# Tuning a nanobody against a Paenibacillus cytoskeletal protein

The target was a polymer-forming cytoskeletal protein from *Paenibacillus*. Its modelled binding site spanned several strands and neighbouring loops, where hydrophobic side chains lay among positively charged ones.

Target sequence: MNTMNRPDFAIAGMGRTGGGSFHRVELEGVSTVDGDLNCYSFKMSGMATVKGSVRAEERFEGSGKLKVEGPVQAEVMKLEGQVTVRGDVSCDVFQGSGFMKVHGDCRANRCEVRGALAVDGLLLADQLELWLEGPFRAEAIRCREIHVKNTHSGALKRLLHSILPSSWQKQLRANHIEGDEIELRETTASLVRGRRVSIGPGCVINRVEYESELIVHPDAIVHSREQLVR

Starting binder, a 116-residue nanobody: EVKLVESGGGLVQPGGSLRLSCAASGSIFDLVLMGWYRQTPGKQRDLVADIDWFGFTSYGDSVKGRFTISRDNTKNTVYLQMNSLKPEDTAVYYCYGSLNDDVAYWGQGTQVTVSS

The two are predicted to dock like this:
């Protein structure tokens, strides 16, 4: 169905509405949507709850506190703040800043997250860039190119980490990480499999399987490694 | 700003139980980390337990197996169930919360006294 002939929809202040089909959806303030949304674009700021799914043909953007109680699909997702999706996430470009929780699988071609992220299932992408400002978790990561980065590297950060509560860990944890080009730091995993694999500082990996290149930082722990033929 | 209000402290006999509560207000965001520290006179605050936004928990060694932390994000509240209390658990218990690693909030504290 073509969304260009559908009406725009907006809430400003406080509001509650049912689901529906719209062109542009803009939610500001404190909003609740009691159903599924189908739209061309979705944008929210403040606090919003969608008690169903969201299918945006183009953009899904949010700033603030957002809960979607179903899957989300868009071409471009830009999210800031605290976002919970109780379902799968699917898009082409994902940009997240803050704290994201996905109770399903997360699929994107380009995925960049700065902050913290928990994906209950599979994190699947072509290019994945993670900036560890808090915990990152997924059951499995499958992505052609994976880069795990750290924005804080000074002595002050190490001192603060030693006095902070232990549950707040700026690390990636997954059971399986698979790709072609894999560059990790501060990562715990059972299996890392790739063509070219770089295991950086702060990593604890049970098993690495690689095809052409494995680089292991002196401070990293790799319990076993195997070069795969072919 | 964010305000943390503790409740549930008091006097209890050894082997007894208490449940502490800490409610957060003043922000639309959930605290990414909430928990409890305790302090006896003349000592530093020690971690009792904490729980992050995803639900992962951590416990101090002296309370593992006896204390359980949980949170209810719909009420912005963290709970500490304290079982099998011992005299050495006597302390002021402070609620702790954080929106990020640069900003932390503390409650005023609640007294827990374990004595016969």
């Amino acid at each position: 169905m073509n969304t260009m002939n559908r009406p725009d929809f907006a809430i400003a202040g406080m509001g509650r509405t049912g689901g529906g089909s719209f062109h542009r959806v803009e939610l500001e303030g404190v909003s609740t949507v009691d159903g599924d949304l189908n739209c061309y674009s979705f944008k929210m700021s403040g606090m919003a709850t969608v008690k169903g799914s969201v299918r945006a043909e183009e953009r899904f953007e949010g700033s603030g506190k957002l809960k979607v109680e179903g899957p989300v699909q868009a071409e471009v997702m830009k999210l800031e703040g605290q976002v919970t999706v109780r379902g799968d996430v699917s898009c082409d470009v994902f940009q997240g800043s803050g704290f994201m929780k996905v109770h399903g699988d997360c699929r994107a071609n380009r995925c960049e997250v700065r902050g913290a992220l928990a994906v209950d299932g599979l994190l699947l992408a072509d290019q994945l860039e993670l900036w560890l400002e808090g915990p990152f978790r997924a059951e499995a990561i499958r992505c052609r190119e994976i880069h795990v980065k750290n924005t804080h590297s000074g002595a002050l950060k190490r001192l603060l980490h030693s006095i902070l509560p232990s549950s707040w860990q700026k690390q990636l944890r997954a059971n399986h990480i698979e790709g072609d080009e894999i560059e990790l730091r501060e990562t715990t995993a059972s299996l890392v499999r790739g063509r070219r694999v770089s295991i950086g500082p702060g990593c604890v990996i049970n098993r690495v399987e690689y095809e052409s290149e494995l680089i292991v930082h002196p401070d990293a722990i790799v319990h076993s490694r195997e070069q795969l033929v072919r | 700003e964010v305000k943390l209000v503790e409740s549930g402290g008091g006097l209890v006999q050894p082997g007894g139980s208490l449940r502490l509560s800490c409610a957060a207000s003043g922000s639309i965001f959930d605290l990414v980390l909430m928990g409890w520290y305790r302090q006896t006179p003349g000592k530093q605050r020690d971690l009792v337990a904490d729980i992050d936004w995803f639900g992962f928990t951590s416990y101090g060694d002296s309370v593992k197996g006896r204390f359980t932390i949980s949170r209810d994000n719909t009420k912005n509240t963290v709970y500490l169930q304290m079982n099998s209390l011992k005299p050495e658990d006597t302390a002021v218990y402070y609620c702790y919360g954080s929106l990020n690693d640069d900003v932390a909030y503390w409650g005023q504290g609640t007294q827990v006294t374990v004595s016969s």

All structures and binding changes described here were computed, and none was checked by experiment. Residues are numbered sequentially along each chain, not by an antibody scheme.

Of the nanobody's three binding loops, CDR1 initially lay near target Lys65 and Gln82, CDR2 covered the strands around target Phe99 and Ala116, and CDR3 reached target Lys170. Each variant was built from and compared with the incumbent, the best design up to that point. Mutations, all in the binder, were carried forward only when a variant became the incumbent.

## 1. Phe29→Asn/Trp53→Phe

In the Phe29→Asn/Trp53→Phe variant, the predicted interaction with the target was greatly weakened. Phe29 in CDR1 had rested against target Gly64 and Gln82. Trp53 in CDR2 had covered target Gln82, Phe99, Met100 and Lys101, with a backbone hydrogen bond to the last. The variant could not be placed reliably on the target, perhaps because the smaller side chains buried too little surface.

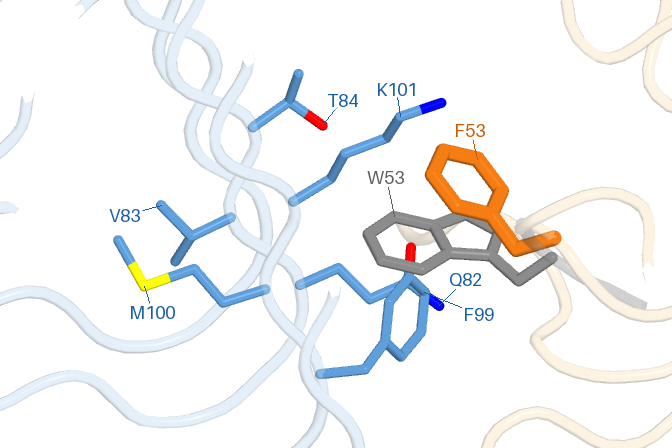
Trp53→Phe, with the old side chain in gray, the new one in orange, and target residues including Gln82, Phe99, Met100 and Lys101 in blue. These views use one predicted model apiece and draw its polar contacts as dashes; the text goes by what most predictions agree on, which may be fewer bonds.

## 2. Asp30→Asn/Ile51→Phe

Once Asp30→Asn/Ile51→Phe was introduced, the nanobody became a much weaker binder in the prediction. Asp30 in CDR1 had formed a salt bridge with target Lys65 and a backbone hydrogen bond to target Gln82, while Ile51 in CDR2 only grazed target Ser167. No dependable complex emerged. Asparagine resembles aspartate but lacks its charge, a plausible cost, although the bulkier phenylalanine may also have disturbed CDR2.

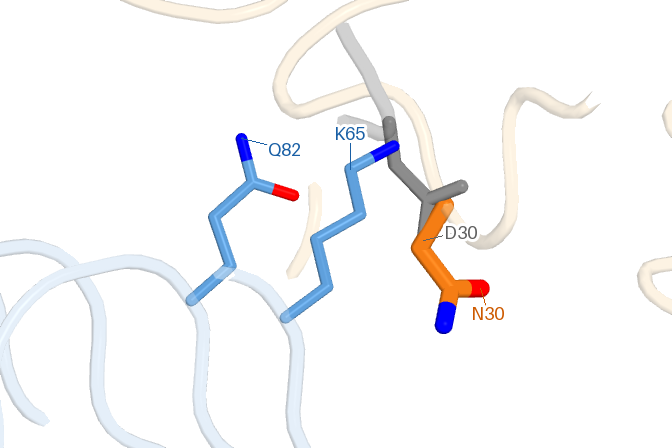
Asp30→Asn beside target Lys65 and Gln82.

## 3. Asp30→Ser/Asp101→Asn

Versus the incumbent, Asp30→Ser/Asp101→Asn was predicted to bind worse. Ser30 kept the backbone bond to target Gln82 but reduced the salt bridge with target Lys65 to a hydrogen bond. In CDR3, Asn101 gave up a salt bridge with target Lys170 for hydrogen bonds to target Trp168 and the backbone of target Glu133. Binder Asp52 also settled against that tryptophan. The new contacts apparently did not repay what was lost.

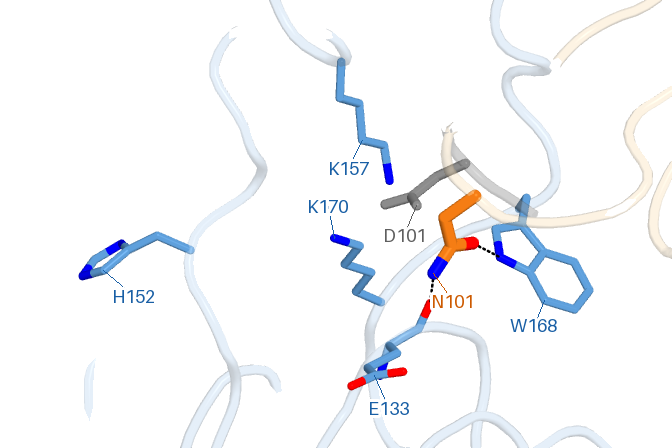
Asp101→Asn near target Glu133, Trp168 and Lys170.

## 4. Asp30→Glu/Phe56→Leu

The bottom line on Asp30→Glu/Phe56→Leu was far poorer predicted binding. Phe56 in CDR2 had lain against target Arg137, a suitable partner for an aromatic ring, and the variant's binding mode was uncertain. Leucine lacks that ring, while glutamate keeps the negative charge but may have held it too far out for target Lys65. Even conservative mutations alter geometry.

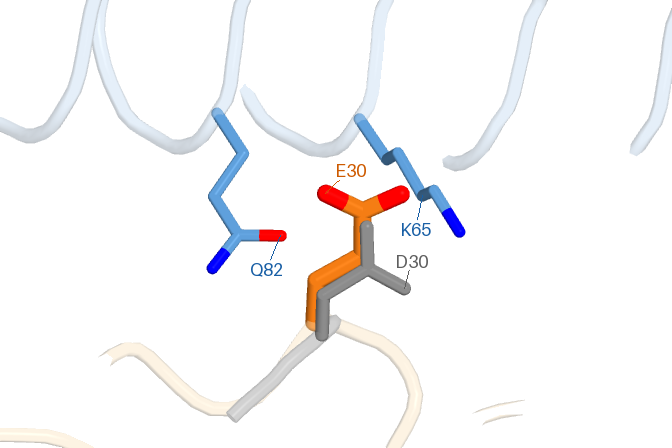
Asp30→Glu, overlaid on the incumbent's pose, with target Lys65 and Gln82.

## 5. Phe54→Trp/Asp101→Gly

With Phe54→Trp/Asp101→Gly, binding was expected to increase, and this variant became the incumbent. Phe54 in CDR2 had contacted target Lys101, Ala116, Leu117, Ala118 and Pro135. Trp54 kept all but Leu117, reached target Phe99 and Trp168, and hydrogen-bonded to the backbone of target Met100. Gly101 lost the salt bridge to target Lys170 and merely brushed Trp168. Tryptophan's broader ring and its hydrogen-bond donor offered a likely explanation, though glycine's flexibility could have contributed.

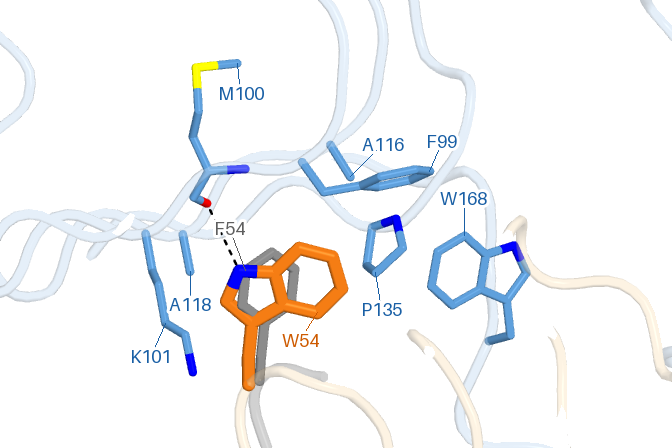
Phe54→Trp among target Phe99, Met100, Lys101, Pro135 and Trp168.

## 6. Asp30→Thr/Trp54→Phe

Introducing Asp30→Thr/Trp54→Phe lowered computed binding. Thr30, like serine earlier, kept the backbone bond to target Gln82 but offered target Lys65 only a neutral hydrogen bond. Phe54 regained target Leu117 while losing target Phe99, Trp168 and the hydrogen bond to Met100. The result fitted a preference for aspartate and tryptophan at these positions without separating their effects.

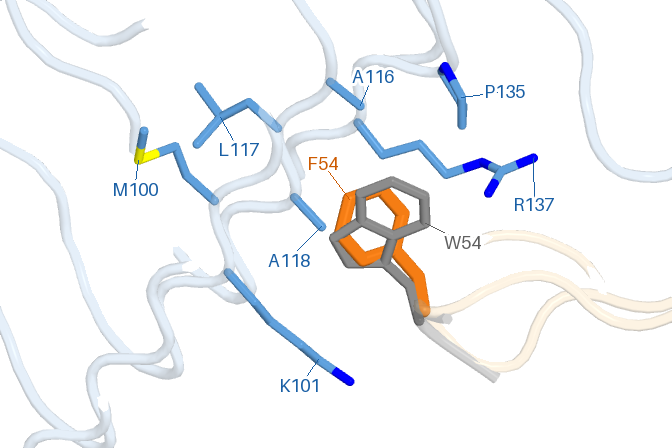
Trp54→Phe with target Met100, Lys101, Ala116, Leu117 and Pro135.

## 7. Ile28→Ala/Asp50→Ala

In the Ile28→Ala/Asp50→Ala variant, the modelled interaction was severely weakened. Ile28 in CDR1 had leaned on target Met47 and made a backbone hydrogen bond to target Lys65. Asp50 in CDR2 had hydrogen-bonded to the side chain and backbone of target Ser167. No convincing pose was found, possibly because alanine's methyl group could replace neither the hydrophobic reach nor the polar bonding.

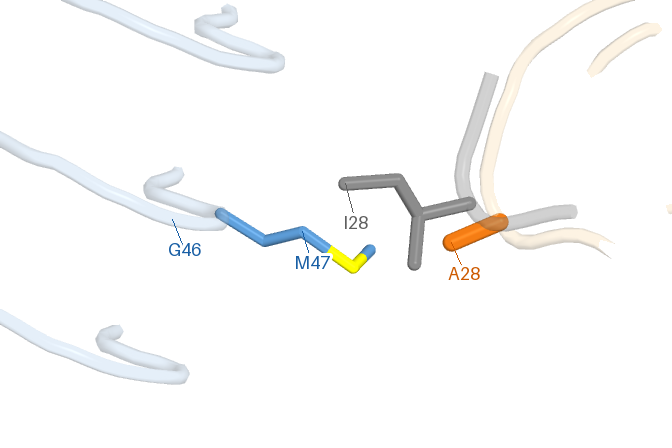
Ile28→Ala, overlaid on the incumbent's pose, beside target Gly46 and Met47.

## 8. Asp30→Gln/Ile51→His

Once Asp30→Gln/Ile51→His was introduced, the nanobody was predicted to be a far weaker binder. Gln30 retained the backbone bond to target Gln82 but simply lay against target Lys65, with no salt bridge. His51 made no lasting target contact. The missing charge probably mattered, but these contacts did not fully explain so large a drop.

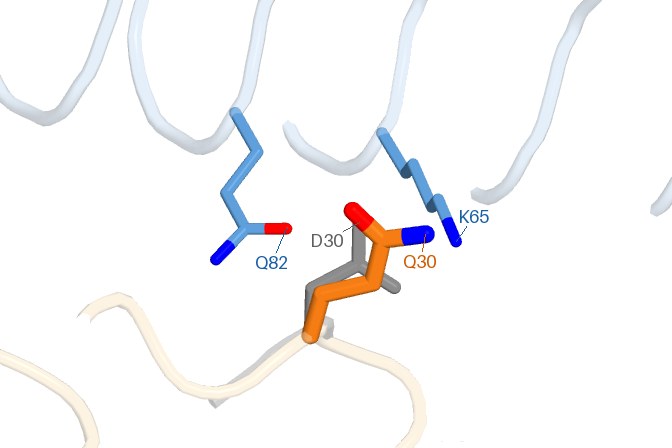
Asp30→Gln next to target Lys65 and Gln82.

## 9. Val32→Pro/Gly101→Lys

Versus the incumbent, Val32→Pro/Gly101→Lys bound much worse in the model. Val32 in CDR1 had nestled against target Phe99 and Trp168, whereas Gly101 hardly met the target. Without a trustworthy structure, the cause remained conjecture: proline may have distorted CDR1, or the new lysine may have been repelled by target Lys170.

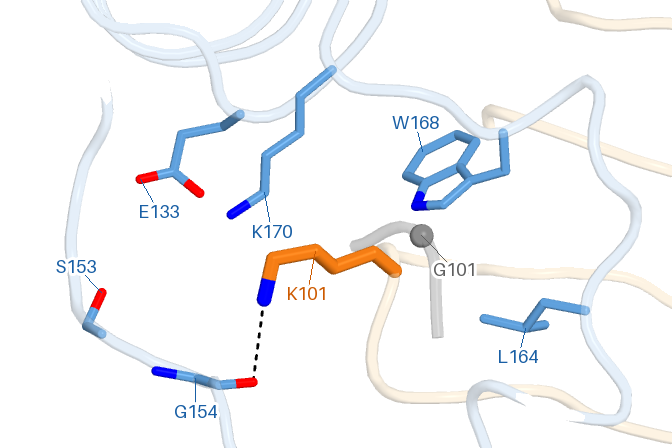
Gly101→Lys near target Glu133, Trp168 and Lys170.

## 10. Ser58→Lys/Asp102→Glu

The verdict on Ser58→Lys/Asp102→Glu was improved predicted binding, making it the new incumbent. Asp102 in CDR3 had lacked a stable partner, but the longer Glu102 formed a salt bridge with target Lys170. In CDR2, Lys58 stayed against target Ser167 while losing serine's packing and hydrogen bond with target Ser166.

Elsewhere, binder Tyr37 gained a hydrogen bond to the backbone of target Pro165, binder Asp50 packed against target Ser167, and binder Trp106 met target Leu164. Glutamate's reach was a plausible cause, but neither mutation was tested alone.

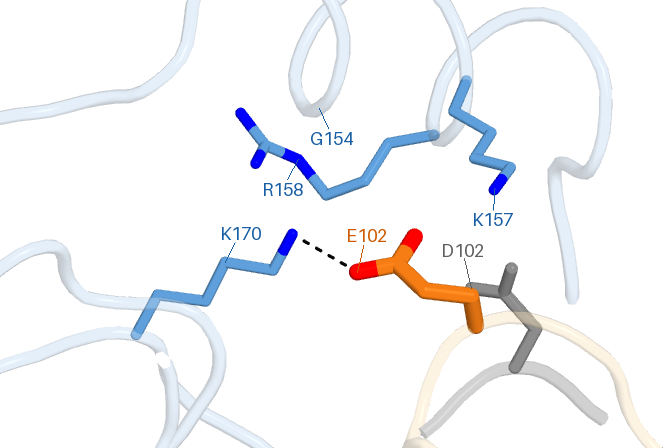
Asp102→Glu with target Lys157, Arg158 and Lys170.

## 11. Trp53→Asn/Trp54→Tyr

With Trp53→Asn/Trp54→Tyr, binding was expected to fall sharply relative to the incumbent. The adjacent CDR2 tryptophans had spread across target Phe99, Met100, Lys101 and their surroundings. The variant had no well-defined pose. Asparagine is small and polar, and tyrosine is narrower than tryptophan, so the pair probably covered this largely hydrophobic patch poorly.

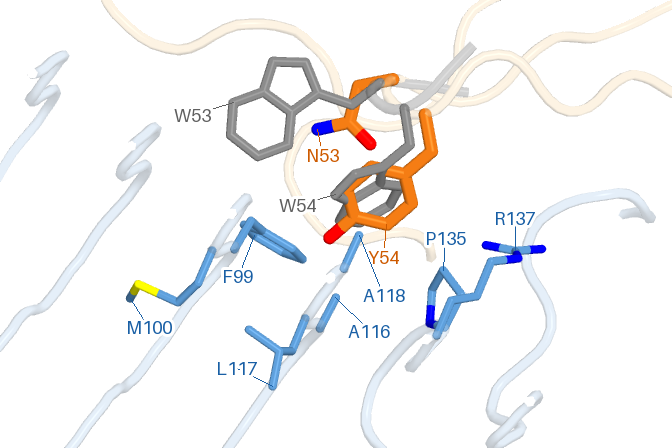
Trp53→Asn/Trp54→Tyr with target Phe99, Met100, Ala116 and Pro135.

## 12. Val32→Trp/Tyr96→Leu

Introducing Val32→Trp/Tyr96→Leu greatly lowered predicted binding. Val32 had fitted against target Phe99 and Trp168, while Tyr96 in CDR3 only skimmed target Ser166. The new complex could not be modelled with confidence. Tryptophan may have overfilled a space suited to valine, or losing the tyrosine may have unsettled the nanobody itself.

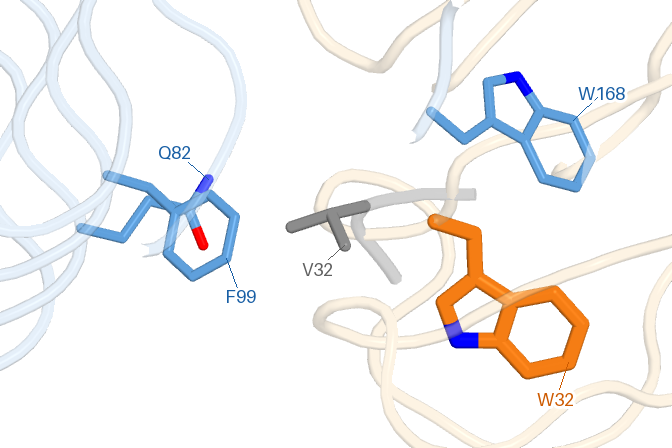
Val32→Trp beside target Gln82, Phe99 and Trp168.

## 13. Trp53→Tyr/Asn100→Phe

In the Trp53→Tyr/Asn100→Phe variant, the computed interaction was much weaker. Asn100 in CDR3 had made only glancing contact with target Phe99, Glu133 and Trp168, and no reliable pose showed whether phenylalanine could fit there. Tyr53, like phenylalanine before it, may have been too small to span target Gln82, Phe99, Met100 and Lys101.

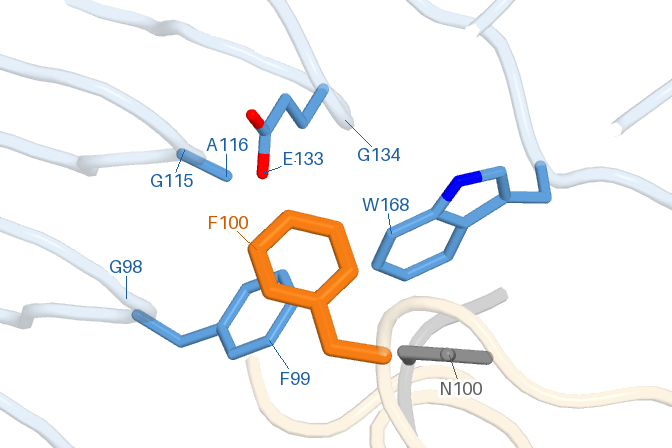
Asn100→Phe, overlaid on the incumbent's pose, near target Phe99, Glu133 and Trp168.

## 14. Asp30→Gln/Glu102→Ser

Once Asp30→Gln/Glu102→Ser was introduced, the nanobody became a far weaker predicted binder. The mutations removed the acidic partners of target Lys65 and Lys170, and the variant's placement was uncertain. Those salt bridges may have helped to orient CDR1 and CDR3 on the site.

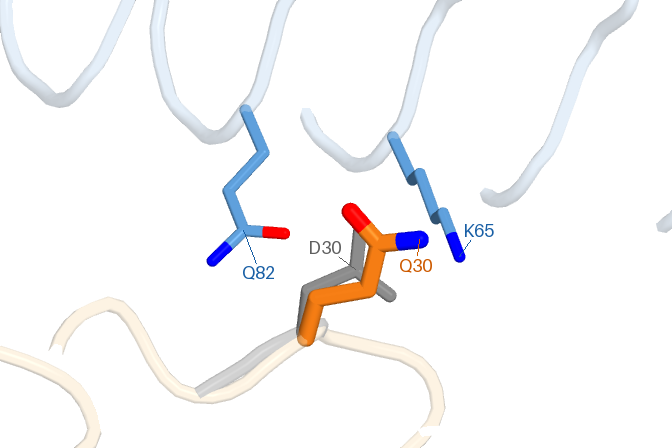
Asp30→Gln with target Lys65 and Gln82.

## 15. Phe29→Asp/Glu102→Gln

Versus the incumbent, Phe29→Asp/Glu102→Gln was expected to bind much worse. Phe29 had lain over target Gly64, Gly81 and Gln82, where glycines leave room for a flat ring. No credible complex resulted. Aspartate was probably a poor substitute for that ring, and neutral Gln102 could not form a salt bridge with target Lys170.

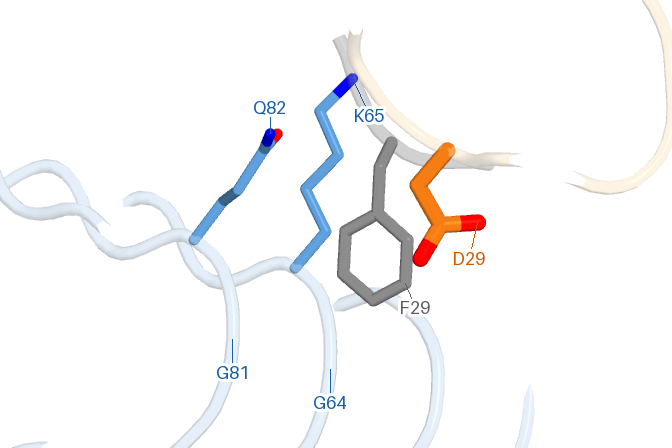
Phe29→Asp, overlaid on the incumbent's pose, with target Gly64, Gly81 and Gln82.

## 16. Ile28→Ser/Phe56→Trp

The bottom line on Ile28→Ser/Phe56→Trp was poorer modelled binding. Ser28 preserved the backbone hydrogen bond to target Lys65 but lost contact with target Met47. Trp56 rested on target Arg137 just as phenylalanine had. The variant thus seemed to surrender hydrophobic packing while its larger ring found no new partner.

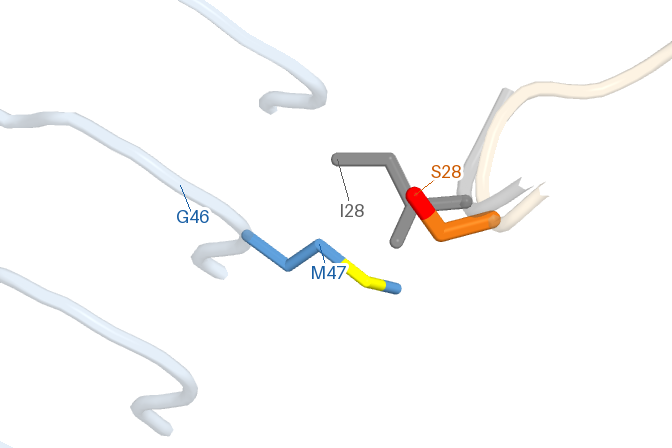
Ile28→Ser beside target Gly46 and Met47.

## What this target wants from a binder

The best design was variant 10, which carried Phe54→Trp/Ser58→Lys/Asp101→Gly/Asp102→Glu. It was predicted to bind far better than the starting nanobody, with moderate confidence in the modelled interface.

Final sequence: EVKLVESGGGLVQPGGSLRLSCAASGSIFDLVLMGWYRQTPGKQRDLVADIDWWGFTKYGDSVKGRFTISRDNTKNTVYLQMNSLKPEDTAVYYCYGSLNGEVAYWGQGTQVTVSS

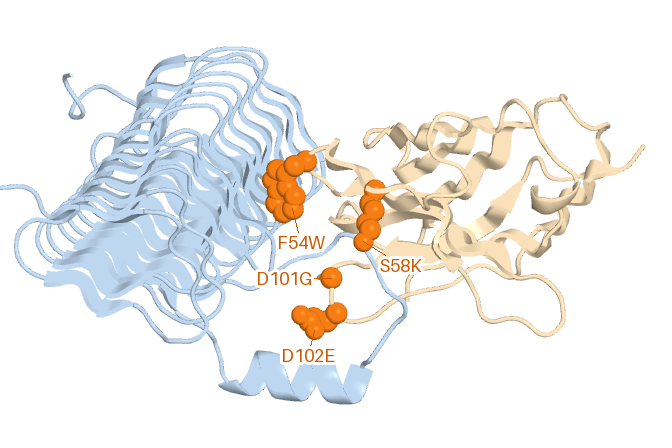
The whole final complex, with the target in pale blue, the binder in pale orange and the side chains that differ from the start as orange spheres.

Because mutations came in pairs, preferences at single positions remain inferences. The predictions favored an aromatic centre, with binder Trp53 and Trp54 over the target strand running from Phe99 to Lys101. Around it, they favored hydrophobic Ile28 against target Met47, flat Phe29 over the target's glycines, compact Val32 against target Phe99 and Trp168, and aromatic Phe56 on target Arg137.

They also favored acidic side chains of suitable length and position: Asp30 for target Lys65, Glu102 for target Lys170, and Asp50 for hydrogen bonds to target Ser167. Binder Asp52, never mutated, paired with target Arg137 in the final model. Binder Gly101 and Lys58 were accommodated, though their own contributions were unclear.

The predictions argued against shrinking the central tryptophans, replacing Asp30 even with a close relative, neutralizing Glu102, putting small or polar residues at binder positions 28 and 29, or placing proline or a bulky ring at position 32.